The target is a HigA family addiction module antidote protein from Pararobbsia silviterrae.

Target sequence: MANSEFIHPGVIVRQHCLERFNLSVTEAAAALGVSRQALTNLLGGKASISPEMALRLDKAFGGGAETWLQRQLLHDLAKARLRLNELNGVRMVTEQQSSLF

Starting antibody Fv, numbered sequentially along VH and along VL: VH: EVQLVESGGGLVQPGGSLRLSCAASGYTVRNAADHWVRQAPGKGLEWVGMIVPAFGVKRFNPNFKDRFTISADTSKNTAYLQMNSLRAEDTAVYYCATQLRRSPYIDYWGQGTLVTVSS VL: DIQMTQSPSSLSASVGDRVTITCKSSQSLLYELFNKNALAWYQQKPGKAPKLLIYWASTLQSGVPSRFSGSGSGTDFTLTISSLQPEDFATYYCQQFKSRHLTFGQGTKVEIK

Predicted starting complex, target first:
């Protein structure tokens, strides 16, 4: 049942950056050049990976900035798709065949 | 051209101690994750532990609790495995192996050094 | 800890045969950051260190002949040698690198004839 797109990217940051190197939150925050609280929020799912954070994660721990942003994007989209069934009034827009110059 | 050369193996009596060395070239020990892996005669591979000197990080297989320690001397580009209270079951070839900073898997292995624990 | 189980423990085959070795993990090896399975295959010849053949379950290491291939996902993985050569006489190990405590399969010895 687990789907990696539903896992908040903070879990992935914990796995790849902290657990792999057995770092405390304080040590990992120092490596990223961010406050302990900023990293705690990311790890706890209260903050997203920004483009700047993705660059910091890549530089300190690898993985590629684009890959980090993709994990965030997929999580956000998966979450939004769960809510799509509750959205009303959305219609497909089609190109009109009769559009003449 | 990454190379890892283990040394310091030999014959030791039960209860004895031995320090293994892993001299590295082609990369900087400070920036890598250096592992020790052992293989008993006719048996498979067993992870012993690792060190990441840049972060001051060490991790061990719980089976070796308190008997083995891992260290590094970054000025000599060398990692060490200190083994104490040796038992016959510790008889094995000991390999050092490295995980370069960006790789989540082991990239390179040394040739191994034999440790024999026997009366 | 993630337990790794290989089968068979040994096999004999002729030059030119297709050889298949399986590896099963006690937990999924999906590494979420890369959306790939954190499994490697090593070849070890007598008296020599292990040599990396395949990582990320299916990615061939540089310099490894194309007759080697890896497949599988989640908990079930396979190493295939499509046409066995005399130099492929060795013991093969799978290894997970998802968890902090690296673990290996017990090995599969491949004997030629």
């Amino acid at each position: 049942m687990a789907n990696s797109e539903f896992i908040h990217p903070g879990v992935i940051v914990r796995q790849h950056c902290l657990e792999r190197f057995n770092l405390s939150v304080t040590e990992a925050a120092a490596a990223l050049g961010v406050s302990r609280q900023a990293l705690t929020n990311l790890l706890g799912g209260k903050a997203s990976i920004s483009p700047e954070m993705a660059l910091r994660l890549d530089k300190a721990f690898g993985g590629g900035a684009e890959t980090w942003l993709q994990r965030q994007l997929l999580h956000d989209l998966a979450k939004a798709r769960l809510r799509l069934n509750e959205l009303n009034g959305v219609r497909m827009v089609t190109e009109q065949q009769s559009s003449l110059f | 051209e990454v190379q890892l050369v283990e040394s310091g193996g030999g014959l030791v009596q039960p209860g004895g101690s031995l320090r293994l060395s892993c001299a590295a070239s082609g990369y900087t020990v400070r920036n890598a994750a250096d592992h020790w892996v052992r293989q008993a005669p006719g048996k498979g591979l067993e992870w012993v532990g690792m060190i990441v000197p840049a972060f001051g990080v060490k991790r061990f297989n719980p089976n070796f609790k308190d008997r083995f320690t891992i260290s590094a001397d970054t000025s000599k580009n060398t990692a060490y495995l200190q083994m104490n209270s040796l038992r016959a079951e510790d008889t094995a070839v000991y390999y050092c192996a490295t995980q370069l900073r960006r790789s989540p898997y082991i990239d390179y292995w040394g040739q191994g050094t034999l440790v024999t624990v026997s009366s | 800890d993630i337990q790794m189980t290989q089968s068979p423990s040994s096999l004999s085959a002729s030059v030119g045969d297709r050889v298949t070795i399986t590896c099963k993990s006690s937990q999924s090896l999906l590494y979420e950051l890369f959306n790939k399975n954190a499994l490697a295959w090593y070849q070890q010849k007598p008296g020599k260190a292990p040599k990396l053949l395949i990582y990320w379950a299916s990615t061939l290491q540089s310099g490894v002949p194309s007759r080697f291939s890896g497949s599988g996902s989640g908990t079930d993985f396979t190493l295939t040698i499509s046409s066995l050569q005399p130099e492929d006489f060795a013991t093969y190990y799978c290894q997970q690198f998802k968890s902090r405590h690296l673990t290996f399969g017990q090995g599969t010895k491949v004997e030629i004839k």

Every structure and outcome here reflects a computational prediction of the interface, and none was measured in a lab.

## VL Glu32Ser

With VL Glu32Ser engineered into the binder, the target was predicted to find it a far looser partner. In CDR-L1, Glu32 had rested against the target's Ser4 and Ile12, while the variant could not be placed reliably. Serine may be too short to cover that surface.

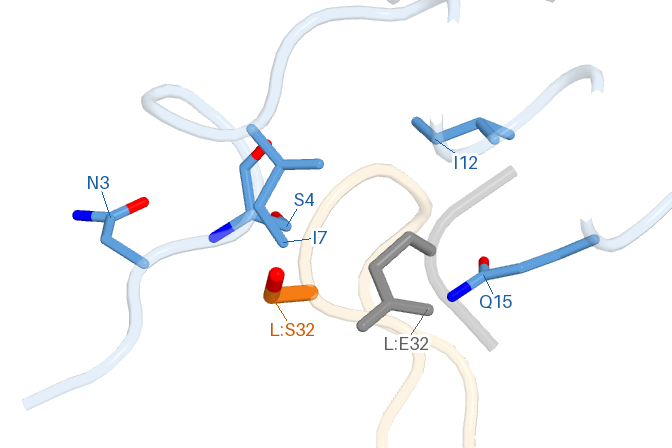
VL Glu32Ser overlaid on the parent's pose near target Ser4, Ile7 and Ile12, with the old side chain gray, the new one orange and target residues blue. Dashes in these pictures mark polar contacts in a single prediction; only those that persist from model to model count as bonds in the text.

## VH Asn31Ser + Lys58Thr

Carrying VH Asn31Ser + Lys58Thr, the binder was expected to bind more readily, and it became the parent. Position 31 in CDR-H1 made no lasting contact before or after, and Thr58 in CDR-H2 only grazed the target's Asn22. These contacts do not explain the gain, and neither substitution can be credited alone.

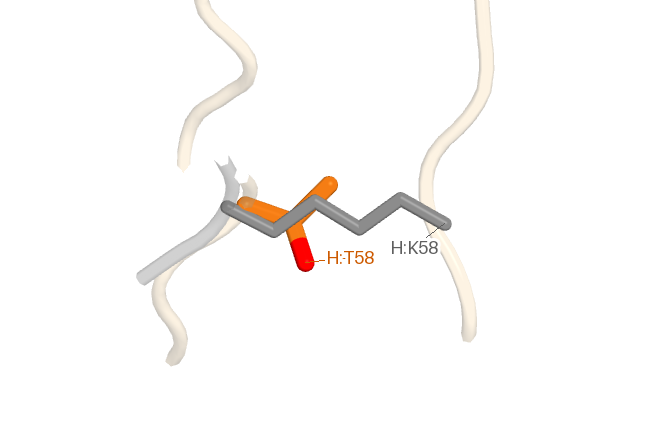
VH Lys58Thr, with no target residue near enough to draw.

## VL Leu33Val

The VL Leu33Val substitution sharply reduced predicted affinity. Leu33 in CDR-L1 had nestled among the target's Ile12, His16, Thr67 and Trp68, bridging two helices. With valine, the binding geometry was uncertain. Though also hydrophobic, valine is shorter and branches next to the backbone, so it probably fills this site poorly.

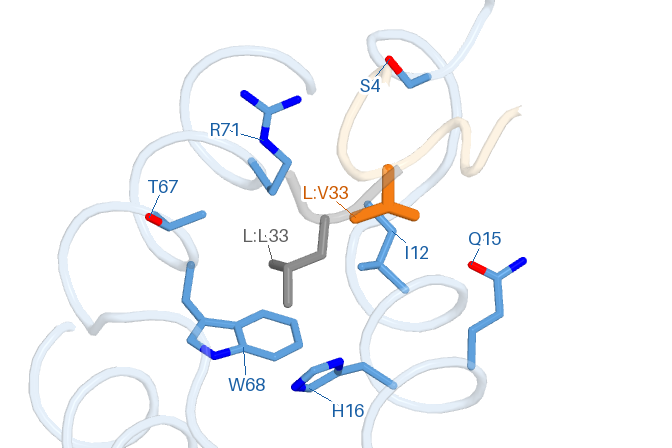
VL Leu33Val overlaid on the parent's pose near target Ile12, His16, Thr67 and Trp68.

## VL Tyr31Asp

According to the prediction, the VL Tyr31Asp variant bound far worse than the parent. Tyr31 in CDR-L1 had both leaned on the target's His16 and hydrogen-bonded to it. No dependable complex emerged with aspartate, which can accept hydrogen bonds but lacks tyrosine's reach and broad ring.

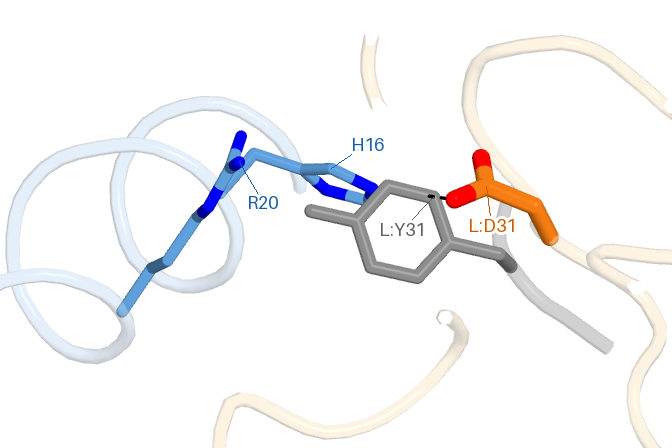
VL Tyr31Asp beside target His16 and Arg20.

## VH Arg101Ile

Once VH Arg101Ile was introduced, the modelled binder became a tighter partner and took over as the parent. Arg101 in CDR-H3 had only skimmed the target's Arg20, Ala60 and Phe61. Ile101 lay against target Phe21 and formed a backbone hydrogen bond with Arg20, while VL Leu33 gained one with target Arg71. A nonpolar side chain plausibly suits Phe21 better, and it also removes a positive charge near Arg20.

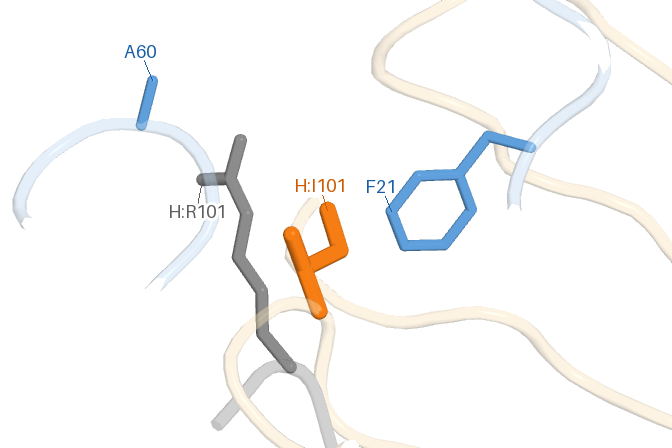
VH Arg101Ile near target Phe21 and Ala60.

## VL Leu33Pro

Bearing VL Leu33Pro, the binder was predicted to bind much less readily. Leucine's fit among target Ile12, His16, Thr67 and Trp68, and its backbone bond to Arg71, gave way to an unresolved binding mode. Proline likely cannot reach as deep, and it may also distort the loop.

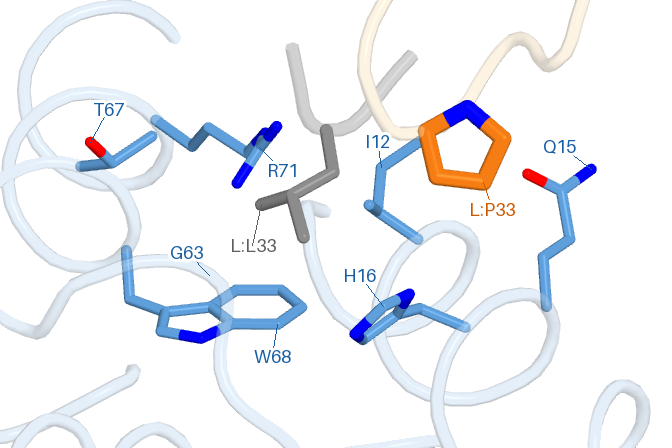
VL Leu33Pro near target Ile12, His16, Thr67, Trp68 and Arg71.

## VL Arg100Lys

The VL Arg100Lys substitution was roughly neutral for computed affinity, so the parent stayed. Arg100 in CDR-L3 had lain against the target's Arg20 and Asn22, whereas lysine just brushed Glu19 and Arg20. VH Ala33 picked up target Phe21, and VL Leu33 lost its bond to Arg71. Arginine's particular contacts appeared dispensable.

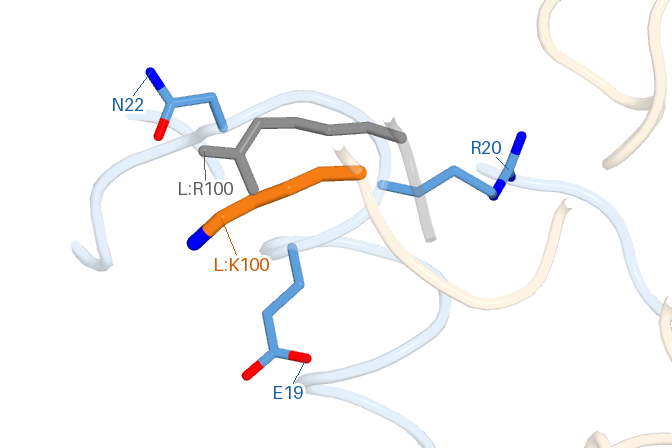
VL Arg100Lys near target Glu19, Arg20 and Asn22.

## VL Arg100Pro

In the prediction, the VL Arg100Pro variant bound better than the parent and replaced it. Proline kept the contact with target Arg20 but gave up Asn22. VL Tyr31 added target Gln15, and VL Leu33 lost its bond to Arg71. Unlike arginine or lysine, proline puts no positive charge beside Arg20, and it stiffens the loop; either could have helped.

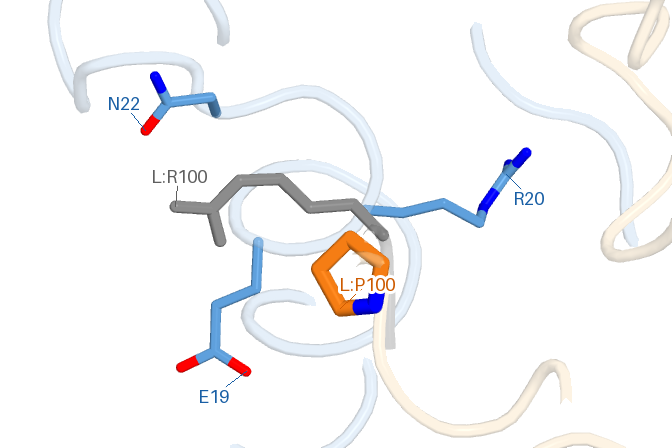
VL Arg100Pro near target Glu19, Arg20 and Asn22.

## VH Val52Leu

With VH Val52Leu built in, the binder was expected to be an essentially unchanged partner, and the substitution was not kept. Valine in CDR-H2 had touched the target's Phe21, and leucine reached Leu23 as well. VH Phe55 gained target Glu27 while VL Tyr31 lost Gln15. This hydrophobic patch seemed to accept either size.

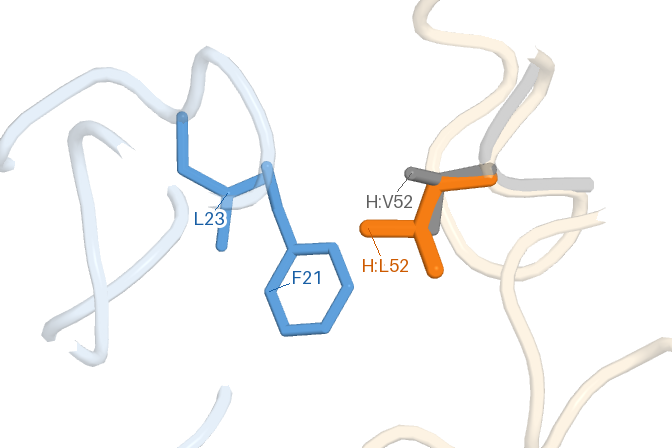
VH Val52Leu beside target Phe21 and Leu23.

## VL His101Gln

Given VL His101Gln, the binder was modelled as binding about as before, leaving the parent in place. Neither side chain at this CDR-L3 position engaged the target consistently, which probably explains the indifference.

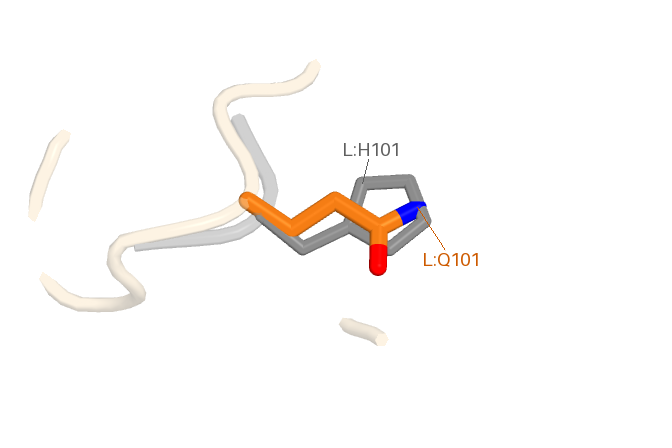
VL His101Gln, with no target residue close enough to show.

## VL Phe34Ile

The VL Phe34Ile substitution greatly lowered predicted affinity. Phe34 in CDR-L1 had covered the target's Gly63 and Thr67, but isoleucine held no stable contact, and VL Tyr31 lost target Gln15. Glycine leaves its backbone exposed, and the shorter, branched isoleucine apparently could not reach it.

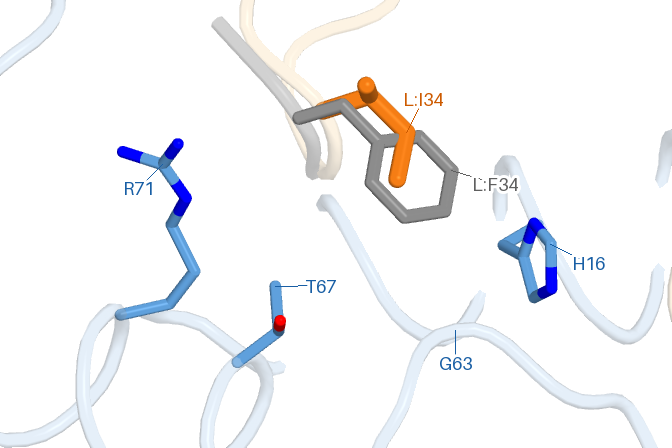
VL Phe34Ile near target Gly63 and Thr67.

## VL Phe34Gln

By prediction, the VL Phe34Gln variant bound much like the parent, which was retained. Glutamine replaced the ring's contacts with a hydrogen bond to the backbone of target Gly63. VH Phe55 gained target Glu27 and VH Arg102 gained Phe61, while VL Tyr31 lost Gln15. Set beside isoleucine, this suggests that reaching Gly63 mattered more than being hydrophobic.

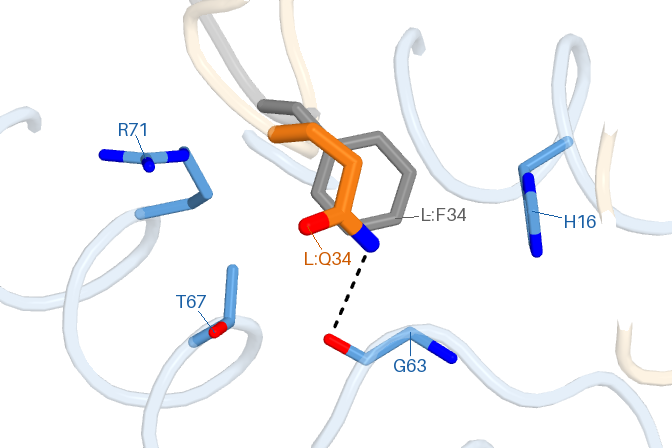
VL Phe34Gln near target Gly63 and Thr67.

## VL Tyr31Asp + Glu32Phe

When VL Tyr31Asp + Glu32Phe went in, the computed result was a much looser partner. Asp31 still hydrogen-bonded to target His16 but lost tyrosine's snug fit against Gln15 and His16. Phe32 left target Ser4, spread over Ile7, Val11, Ile12 and Gln15, and made backbone bonds with Gln15 and Arg71. VH Arg59 also gained a salt bridge to target Glu27.

The new contacts did not rescue the pair. Tyr31Asp had been damaging alone and is the likelier cause, though the effect of Phe32 by itself is unknown.

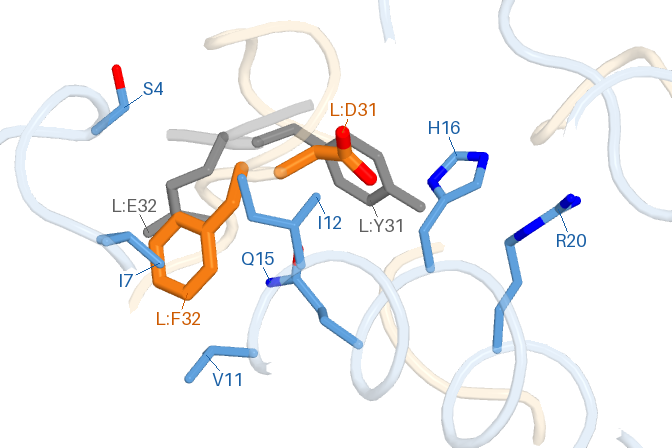
VL Tyr31Asp + Glu32Phe near target Ile7, Val11, Ile12, Gln15 and His16.

## VH Arg30Lys + VL Asn35Thr

With VH Arg30Lys + VL Asn35Thr, the binder was predicted to bind about as readily as before, and the pair was set aside. VH position 30 in CDR-H1 stayed out of regular contact. In CDR-L1, Asn35 had grazed the target's Ser4 and Arg71, and Thr35 hydrogen-bonded to Arg71. That bond, along with small contact shifts elsewhere, brought no net gain.

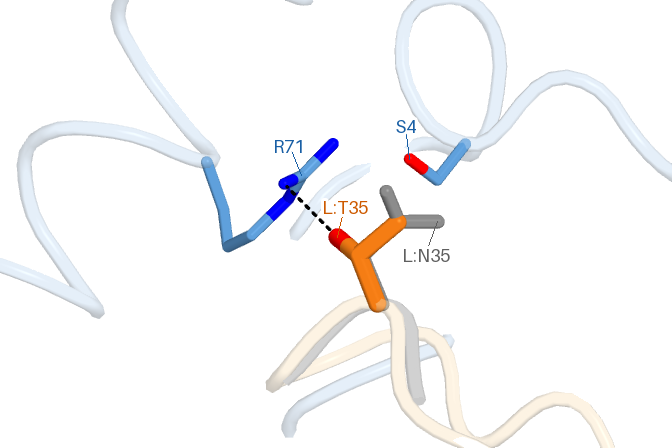
VL Asn35Thr near target Ser4 and Arg71.

## VL Tyr31Arg

The VL Tyr31Arg substitution cut modelled affinity steeply. Arginine abandoned tyrosine's contacts with target Gln15 and His16 and settled against Arg20, bringing like charges together. VH Val52 lost target Phe21, although VH Arg59 gained a salt bridge to Glu27. Repulsion may have contributed, but aspartate also fared badly, so losing the tyrosine is the simpler explanation.

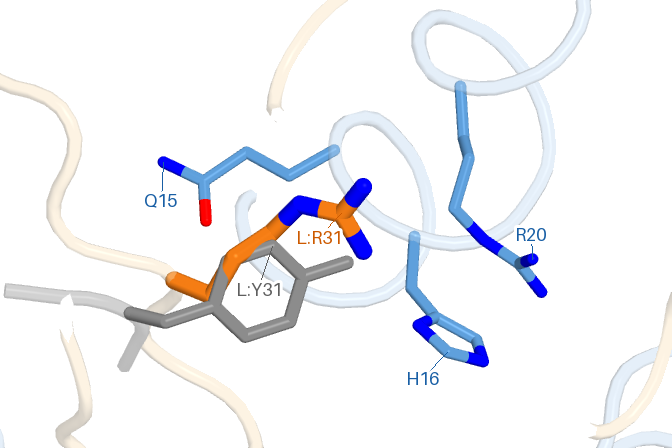
VL Tyr31Arg near target Gln15, His16 and Arg20.

## VL Leu33Thr

The prediction had the VL Leu33Thr variant binding far worse than the parent. Threonine kept target Ile12 and His16 and formed hydrogen bonds with Gln15 and Arg71, but no longer reached Thr67 or Trp68. Its neighbors slipped too: VL Tyr31, Glu32 and Phe34 lost their close fit with target His16, Ile12 and Gly63, respectively. As with valine and proline, a shorter side chain seemed unable to anchor the loop.

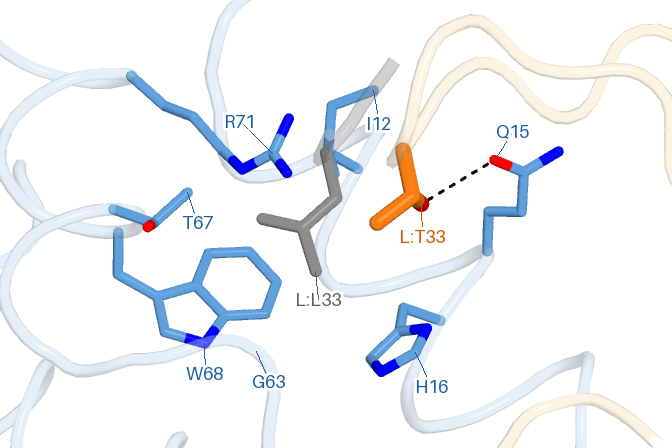
VL Leu33Thr near target Ile12, Gln15, His16, Thr67, Trp68 and Arg71.

## VH Met50Lys + VL Tyr31Trp

With VH Met50Lys + VL Tyr31Trp installed, the target was expected to find the binder a far looser partner. Met50 in CDR-H2 had touched the target's Phe21, and Tyr31 had held Gln15 and His16; the variant gave no trustworthy arrangement. Lysine brings charge to a hydrophobic patch, and tryptophan is bulkier and lacks tyrosine's hydroxyl, so either or both could be responsible.

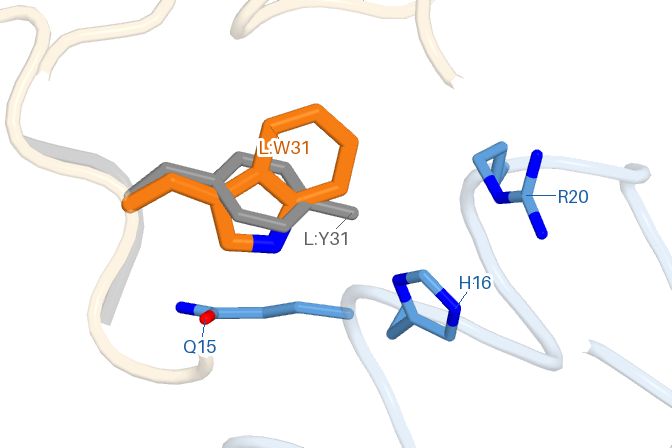
VL Tyr31Trp near target Gln15, His16 and Arg20.

## VL Asn35Phe

Carrying VL Asn35Phe, the binder was computed to bind much as before, and the parent stood. Where asparagine had skimmed target Ser4 and Arg71, phenylalanine lay against Arg71 and Leu74, and VL Leu33 regained its backbone bond to Arg71. As with threonine here, closer contact offered no evident benefit.

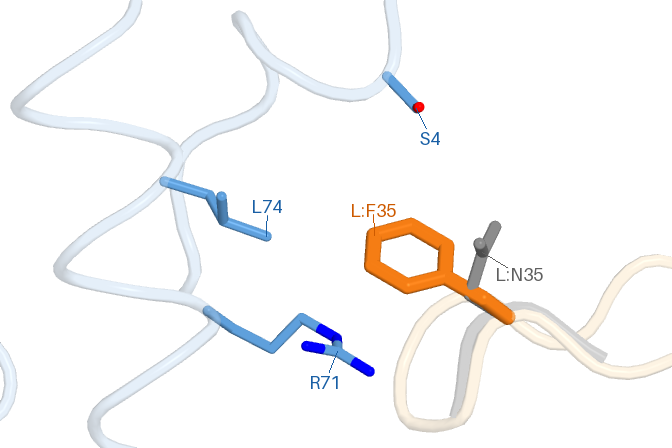
VL Asn35Phe near target Ser4, Arg71 and Leu74.

## The final design

The best design combined VH Asn31Ser + Lys58Thr + Arg101Ile with VL Arg100Pro. It was predicted to bind far better than the starting antibody, with a confidently modelled interface.

Final sequence: VH: EVQLVESGGGLVQPGGSLRLSCAASGYTVRSAADHWVRQAPGKGLEWVGMIVPAFGVTRFNPNFKDRFTISADTSKNTAYLQMNSLRAEDTAVYYCATQLIRSPYIDYWGQGTLVTVSS VL: DIQMTQSPSSLSASVGDRVTITCKSSQSLLYELFNKNALAWYQQKPGKAPKLLIYWASTLQSGVPSRFSGSGSGTDFTLTISSLQPEDFATYYCQQFKSPHLTFGQGTKVEIK

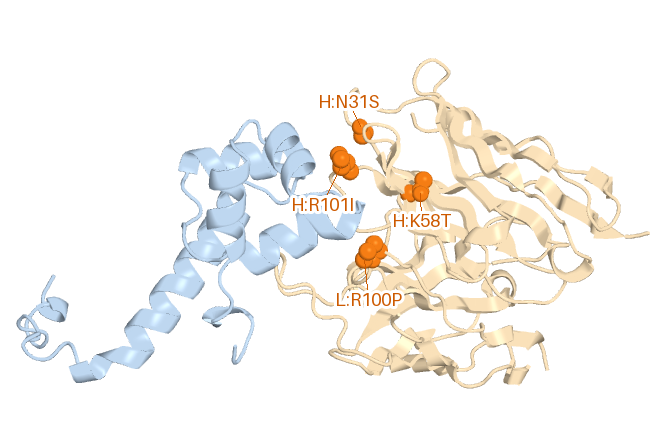
The whole final complex, with the target pale blue, the binder pale orange and side chains that differ from the start as orange spheres.

## What this target wants

The predictions favored preserving CDR-L1: leucine at VL 33 to span target Ile12, His16, Thr67 and Trp68, and tyrosine at VL 31 to lie against His16 and hydrogen-bond to it. VL 32 did better with glutamate than serine, and VL 34 accepted phenylalanine or glutamine, both able to reach target Gly63.

Around target Phe21, they favored nonpolar side chains, supplied by VH Ala33, Met50, Val52 and Ile101, with VH Phe55 on neighboring Leu23. Near target Arg20, they preferred uncharged residues, namely isoleucine at VH 101 and proline at VL 100. VH Arg102 formed a salt bridge with target Asp58 in both the starting and final designs, though it was never varied.

The predictions argued against shortening VL 32, 33 or 34, replacing VL Tyr31, or crowding target Arg20 with positive charge. Extra contacts from VL 35 or VH 52 made little difference, and new hydrogen bonds did not make up for losing the close fit of CDR-L1.